Mutating a helical minibinder against an actinomycete integrase

The target was a site-specific integrase from Actinomycetes, possibly a single domain of it: MDLFFVSRARVQDRPELYGGVGEEAVRRLDFRALPDRLPVIVDSVMRPVEPACTWFRHLAYMGRDPEDTLRHYAYIVLRLMEFLIERGRELVTATESDLVAYRRSRTELQDKPVGGSAWDREASVINTLFDWLVGQQFRRVSPLRMVGTRIKRCMALWVK

The starting binder had 81 residues: MELKLKEKYSDEVKEIIKIEENMLKKLGEDPEIKKIIEKSINAVYEKADKSGDKEGVSSAEIIFFVMVEKVINYLDKKLKK

A model of the two together, with the target as the first chain:
């Protein structure tokens, strides 16, 4: 998977790529669905990776536009999805066991483990993503909400 | 590659496909650029065929932007040699 950030200037500054008719057409493109600096993730055949791309558009629409914030979220989501793919999972099929394994890989097993407070920030972003996926009905329950009122316990295990 | 525009495609999707066809004609002598553009064209058609109007337009814009970024990155590396 590859992560890109929208730059209208970069596209429009290379008119020689499009030819005369194409150059004018590109200037008319508004990219209304893609505000500048929006993160986009695609697979190896250039298919947009969903529901991640829709989540980024939602966050931008809701005013979460600090370039650093959405960029940071995009890298967190990319790393998580790459880990899940190696386990044969997607965001919509990920289990609690998959997320526990991801935490362990990030905080213990990789060459440069992430520290506790850095992990807490990543885990918070991941929880927000899964809550949004449930709210949008991409999945029925959060993997951190497997057993009703145990959300606080799952959150403590996940964050810590 | 045989490309067919369908009436169900939005004007924005049709315009993106036409731009990509022009780029393929202009730049497609380089086999690496040809691969990048053809992947983009195929992905745009696939999404346009499966998606409704709004989701298809958003996907086509993502795919087009990524294709242009890949072409620019390739050309920039090629010129450094």
């Amino acid at each position: 998977m590859d992560l890109f950030f929208v730059s209208r200037a970069r596209v429009q500054d290379r008119p020689e790529l499009y030819g005369g008719v194409g150059e004018e057409a590109v200037r008319r493109l508004d990219f209304r669905a893609l505000p500048d600096r929006l993160p986009v993730i695609v697979d190896s055949v250039m298919r947009p990776v969903e529901p991640a791309c829709t989540w980024f558009r939602h966050l931008a629409y809701m005013g979460r536009d600090p370039e650093d914030t959405l960029r940071h979220y995009a890298y967190i989501v990319l790393r998580l999805m790459e880990f899940l793919i190696e386990r044969g999972r997607e965001l919509v099929t990920a289990t609690e066991s998959d997320l526990v394994a991801y935490r362990r890989s990030r905080t213990e097993l990789q060459d440069k483990p992430v520290g506790g407070s850095a992990w807490d920030r990543e885990a918070s972003v991941i929880n927000t993503l899964f809550d949004w996926l449930v709210g949008q009905q991409f999945r029925r329950v959060s993997p951190l909400r497997m057993v009703g009122t145990r959300i606080k316990r799952c959150m403590a295990l996940w964050v810590k | 590659m045989e490309l067919k525009l369908k009436e169900k495609y939005s004007d924005e999707v049709k315009e993106i496909i036409k731009i990509e066809e022009n780029m393929l004609k202009k730049l497609g002598e380089d086999p690496e650029i040809k691969k990048i553009i053809e992947k983009s064209i195929n992905a745009v058609y696939e999404k346009a065929d499966k998606s409704g109007d709004k989701e298809g337009v958003s996907s086509a814009e993502i795919i087009f932007f990524v294709m242009v970024e890949k072409v620019i990155n390739y050309l920039d590396k090629k010129l450094k040699k």

The site combined a hydrophobic surface, including target F4, V6, L17, L29, F31, M46 and P48, with the arginines R10, R14, R28 and R47. The binder laid its third helix across this surface, flanked by helices 1 and 2. All structures and binding outcomes here were predicted by computer, and none was measured. Each mutant was made from and compared with the template, the best design up to that point. Below, residues belong to the binder unless marked as the target's.

1. K39T/I72Q improved predicted binding and became the template. In helix 3, I72 had only packed against target R10, R14 and L17, whereas Q72 also hydrogen-bonded to the target's R10 backbone and R14. In helix 2, T39 gave up the lysine's hydrogen bond to the target S44 backbone and packed against target V45 and M46. An amide plausibly suited the arginines, though either mutation could have supplied the gain.

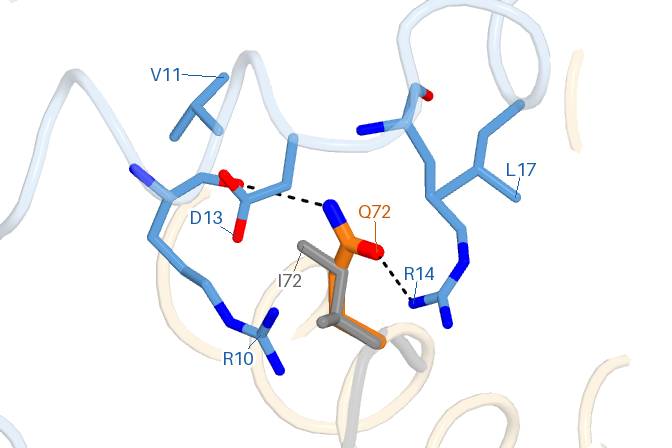
I72Q beside target R10, R14 and L17, with the old side chain gray, the new one orange and target residues blue. Each close-up shows one of several predicted models, with close polar atoms joined by dashes; some don't hold up in repeat predictions, and the text doesn't count them.

2. With I16G/E69D, predicted binding was reduced, so the template stayed. Glycine removed the helix 1 contact with target L29 and may also have loosened the helix. D69 kept the glutamate's contact with target F4 and salt bridge to target R10, although neighboring K70 lost its hold on target D2 and F4. The two effects could not be separated.

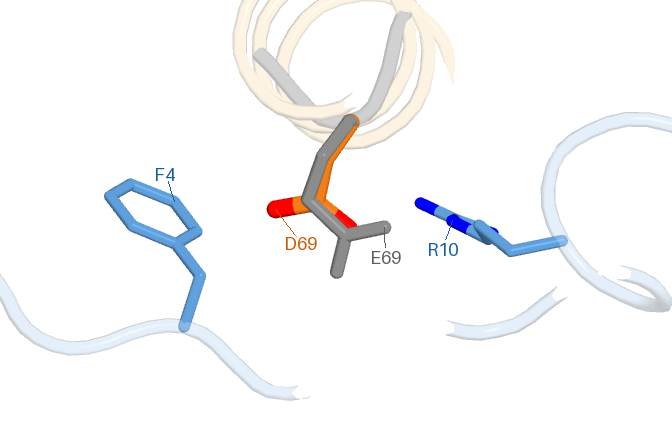
E69D with target F4 and R10.

3. E61S/F65T/Q72I reduced predicted binding and was set aside. F65 had reached target F5, V6, V11 and V40, but the small threonine touched only V6. Restoring I72 removed the glutamine's hydrogen bonds, and S61 lost the bond to the target A33 backbone. The missing aromatic bulk and amide were both plausible causes.

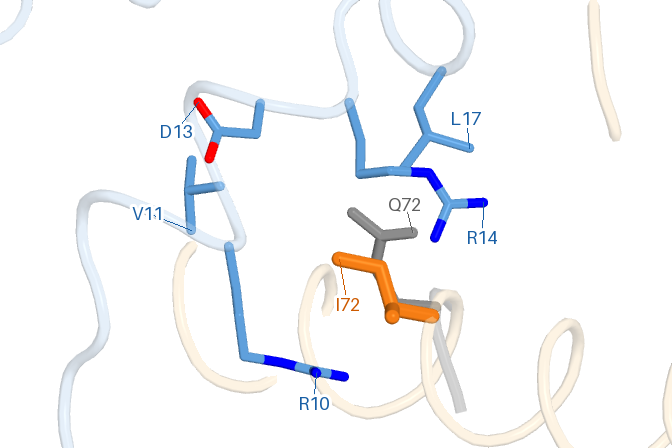
Q72I with target R10, R14 and L17.

4. For I36V/K70E, predicted binding was greatly reduced, and the mutant was dropped. I36 had rested on target M46, while K70 had packed against target F4 and M46 and paired with target D2. The mutant could not be placed reliably, so its contacts were unknown. Repulsion between E70 and target D2 was one possibility, and thinner packing at 36 another.

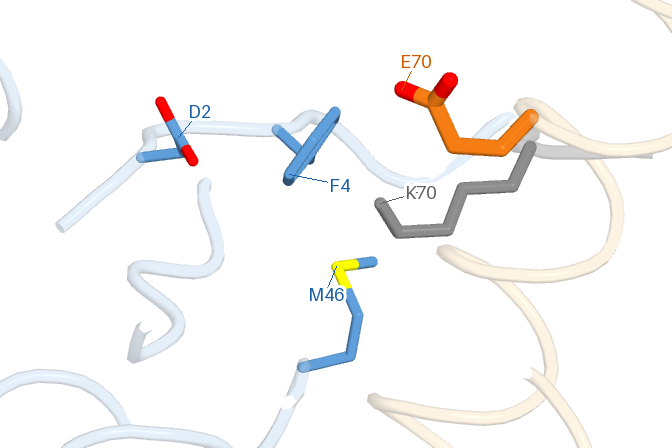
K70E with target D2, F4 and M46.

5. S40D/Q72M greatly reduced predicted binding and was discarded. S40 in helix 2 had only grazed target M46, and Q72 had hydrogen-bonded to target R10 and R14. No dependable complex emerged. Aspartate may have brought a charge too near a hydrophobic side chain, while methionine could not reproduce the amide's bonds.

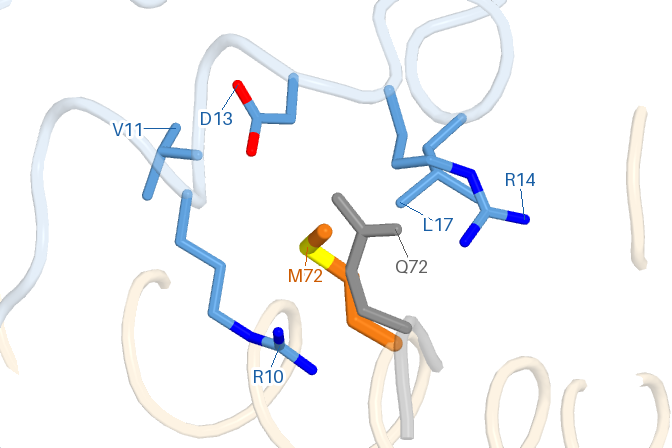
Q72M with target R10, R14 and L17.

6. Predicted binding was reduced by M23F/K70Q, which was not kept. In helix 1, M23 had lain against target L17 and Y18; the stiffer phenylalanine traded L17 for target V21. Q70 still touched target F4 but lost target M46 and the salt bridge to target D2. Poorer packing at either position could have explained the decline.

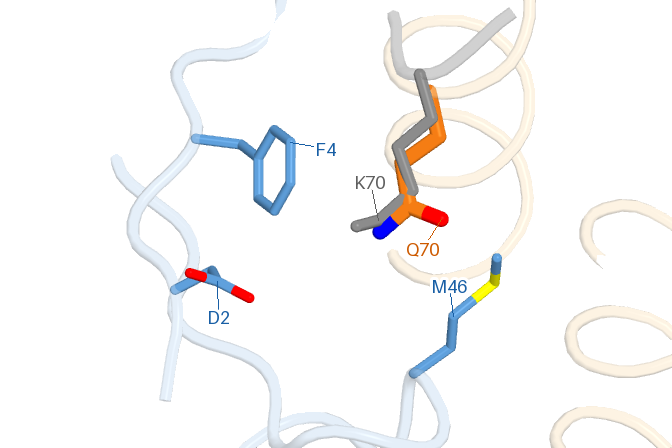
K70Q with target D2, F4 and M46.

7. K26G/D76Q left predicted binding essentially unchanged, and the template was retained. K26 had only brushed target E16, L17 and G19, and glycine made no lasting contact. Q76, late in helix 3, lost the aspartate's salt bridges to target R10 and R14. Such pairs may be worth little at an interface edge, where water competes for the charges.

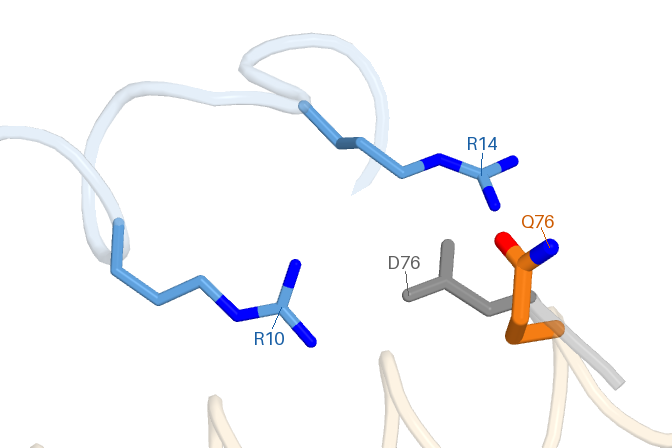
D76Q with target R10 and R14.

8. After E69T/V71I, predicted binding was about the same, and neither mutation was adopted. T69 stayed against target F4 but gave up the salt bridge to target R10, which gained a hydrogen bond from Q72. The larger I71 packed against target L17, which valine had scarcely reached. These changes either were minor or offset each other.

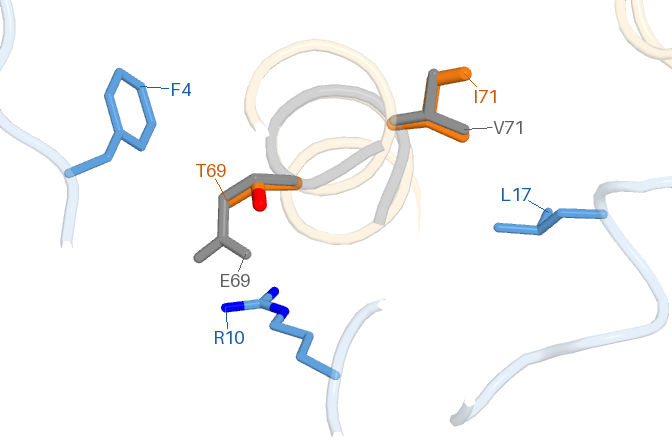
E69T/V71I with target F4, R10 and L17.

9. E61S/I63T also left predicted binding unchanged and was not retained. S61 lost the hydrogen bond to the target A33 backbone but touched target F31 and L34. T63 gave up the isoleucine's contact with target P48, remained against target M46 and hydrogen-bonded to its backbone, perhaps in compensation. The tolerance of S61 here pointed toward F65T or Q72I as the trouble in mutant 3.

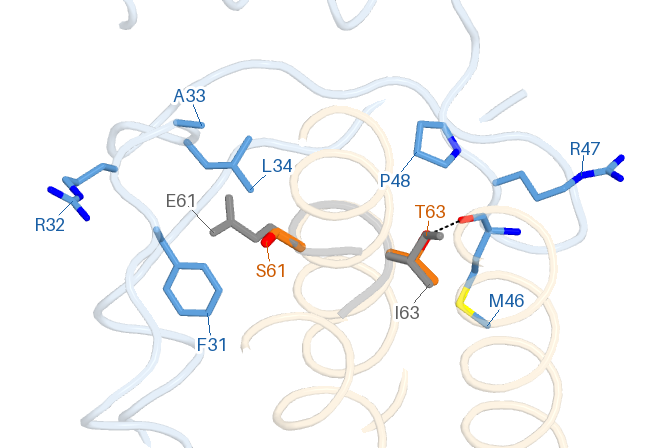
E61S/I63T with target F31, A33, L34, M46 and P48.

10. With K47M/S58I/K70M, predicted binding was improved, and this became the new template. In helix 2, K47 had made no lasting contact, whereas M47 packed against target R47 and P48. In helix 3, I58 settled onto target A33 and R57, which serine had hardly touched. M70 lost the salt bridge to target D2 but kept the packing on target F4 and M46. Added hydrophobic contact and less positive charge near the arginines may both have helped, but no mutation was tested alone.

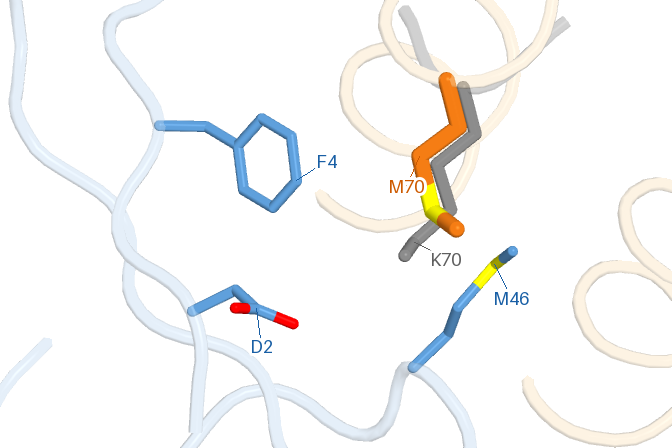
K70M with target D2, F4 and M46.

11. K26D/S40Y greatly reduced predicted binding and was abandoned. D26 had no lasting contact. Y40 touched target M46, as serine did in this template, but the binder shifted: helix 1 lost contacts with target A25 and L29, while I58 and E61 met target R32. Since position 26 had tolerated glycine, crowding by the tyrosine seemed the likelier cause.

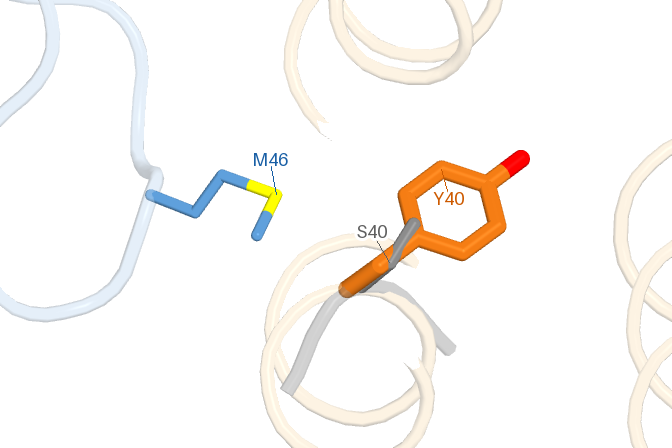
S40Y with target M46.

12. Predicted binding was greatly reduced for E15V/E61F/E69Y, so the template stood. E15 in helix 1 had paired with target R28, E61 had touched target F31, and E69 had contacted target F4 and R10. No reliable arrangement was found for the mutant. Losing three negative charges at an arginine-rich site, or accommodating two new rings, might have been responsible.

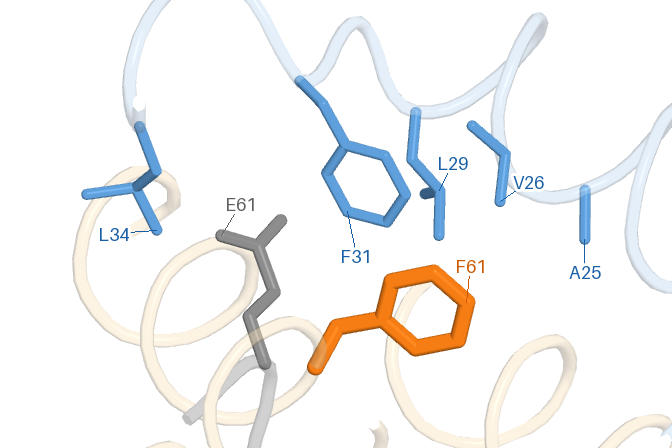
E61F with target A25, V26, L29, F31 and L34.

13. E12L/E69A left predicted binding unchanged and was not carried forward. L12 in helix 1 reached target L29, where the glutamate had made no stable contact. A69 lost the salt bridge to target R10 but hydrogen-bonded to it through the backbone and still touched target F4. As in mutant 8, that salt bridge appeared dispensable.

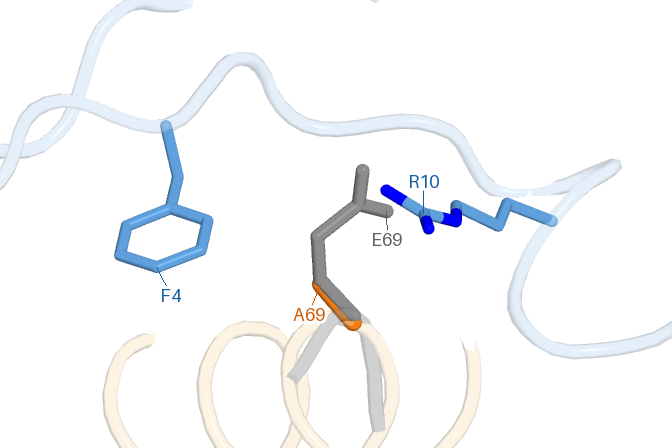
E69A with target F4 and R10.

14. For E29G/S59N/E69A, predicted binding was again unchanged, as was the template. Loop position 29 stayed clear of the target with either residue. N59 packed against target P48, which serine had only skimmed, and A69 behaved as in mutant 13. D76 also lost its salt bridge to target R10, with no evident net cost.

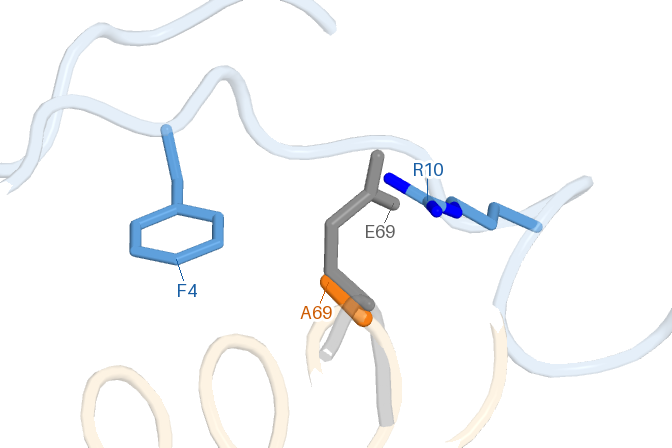
E69A with target F4 and R10.

15. V66A/E69A produced no clear change in predicted binding and was not adopted. Although smaller than valine, A66 still touched target F4 and V42. A69 kept target F4 without the salt bridge to target R10. Helix 3 apparently lay close enough here for methyl groups to maintain contact.

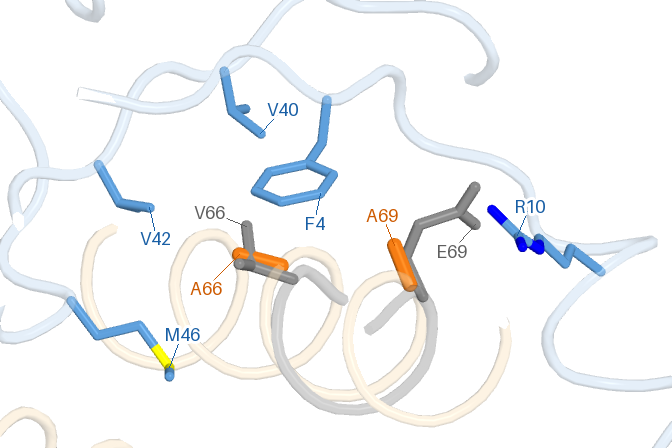
V66A/E69A with target F4, R10 and V42.

16. With N22S/K26E/V57D, predicted binding was unchanged, and the template remained. S22, like the asparagine, only grazed target Y18; E26, like the lysine, brushed target E16 and L17; and position 57 stayed out of contact. M47 lost its packing on target R47 and P48, casting doubt on its importance. The tolerance of an acid at 26 further implicated S40Y in mutant 11.

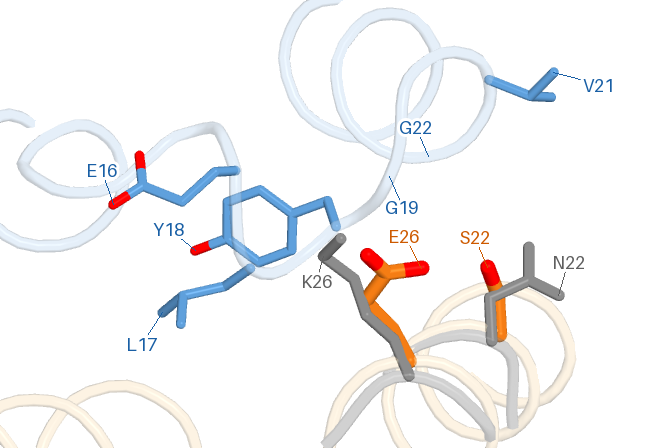
K26E/N22S with target E16, L17, Y18 and G19.

The best design was mutant 10, which carried K39T/K47M/S58I/K70M/I72Q and had a confidently modelled interface and better predicted binding than the start: MELKLKEKYSDEVKEIIKIEENMLKKLGEDPEIKKIIETSINAVYEMADKSGDKEGVISAEIIFFVMVEMVQNYLDKKLKK

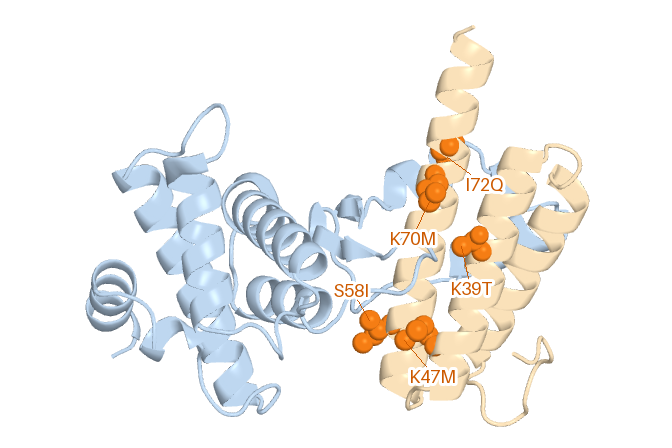
The final complex, with the target pale blue, the binder pale orange and side chains that differ from the start as orange spheres.

The predictions favored a hydrophobic face on helix 3: I62 against target L34, V40 and P48, F64 against target L29 and F31, F65 against target V6 and V11, and M70 against target F4 and M46. I16, I19 and M23 extended it over target L29, V26 and L17, while I36, T39, a small S40 and A43 surrounded target M46. They also favored an amide at 72 near target R10 and R14, and nonpolar side chains at 47 and 58. These preferences came from combined mutations, and some contacts, such as those of I62 and F64, were never tested.

Salt bridges from 69, 70 and 76 appeared optional, and positions 66 and 69 accepted alanine. The predictions argued against bulk or negative charge at 40, an acid at 70, shrinking I16 or F65, phenylalanine at 23, a nonpolar residue at 72, and replacing several interface glutamates with hydrophobic residues at once.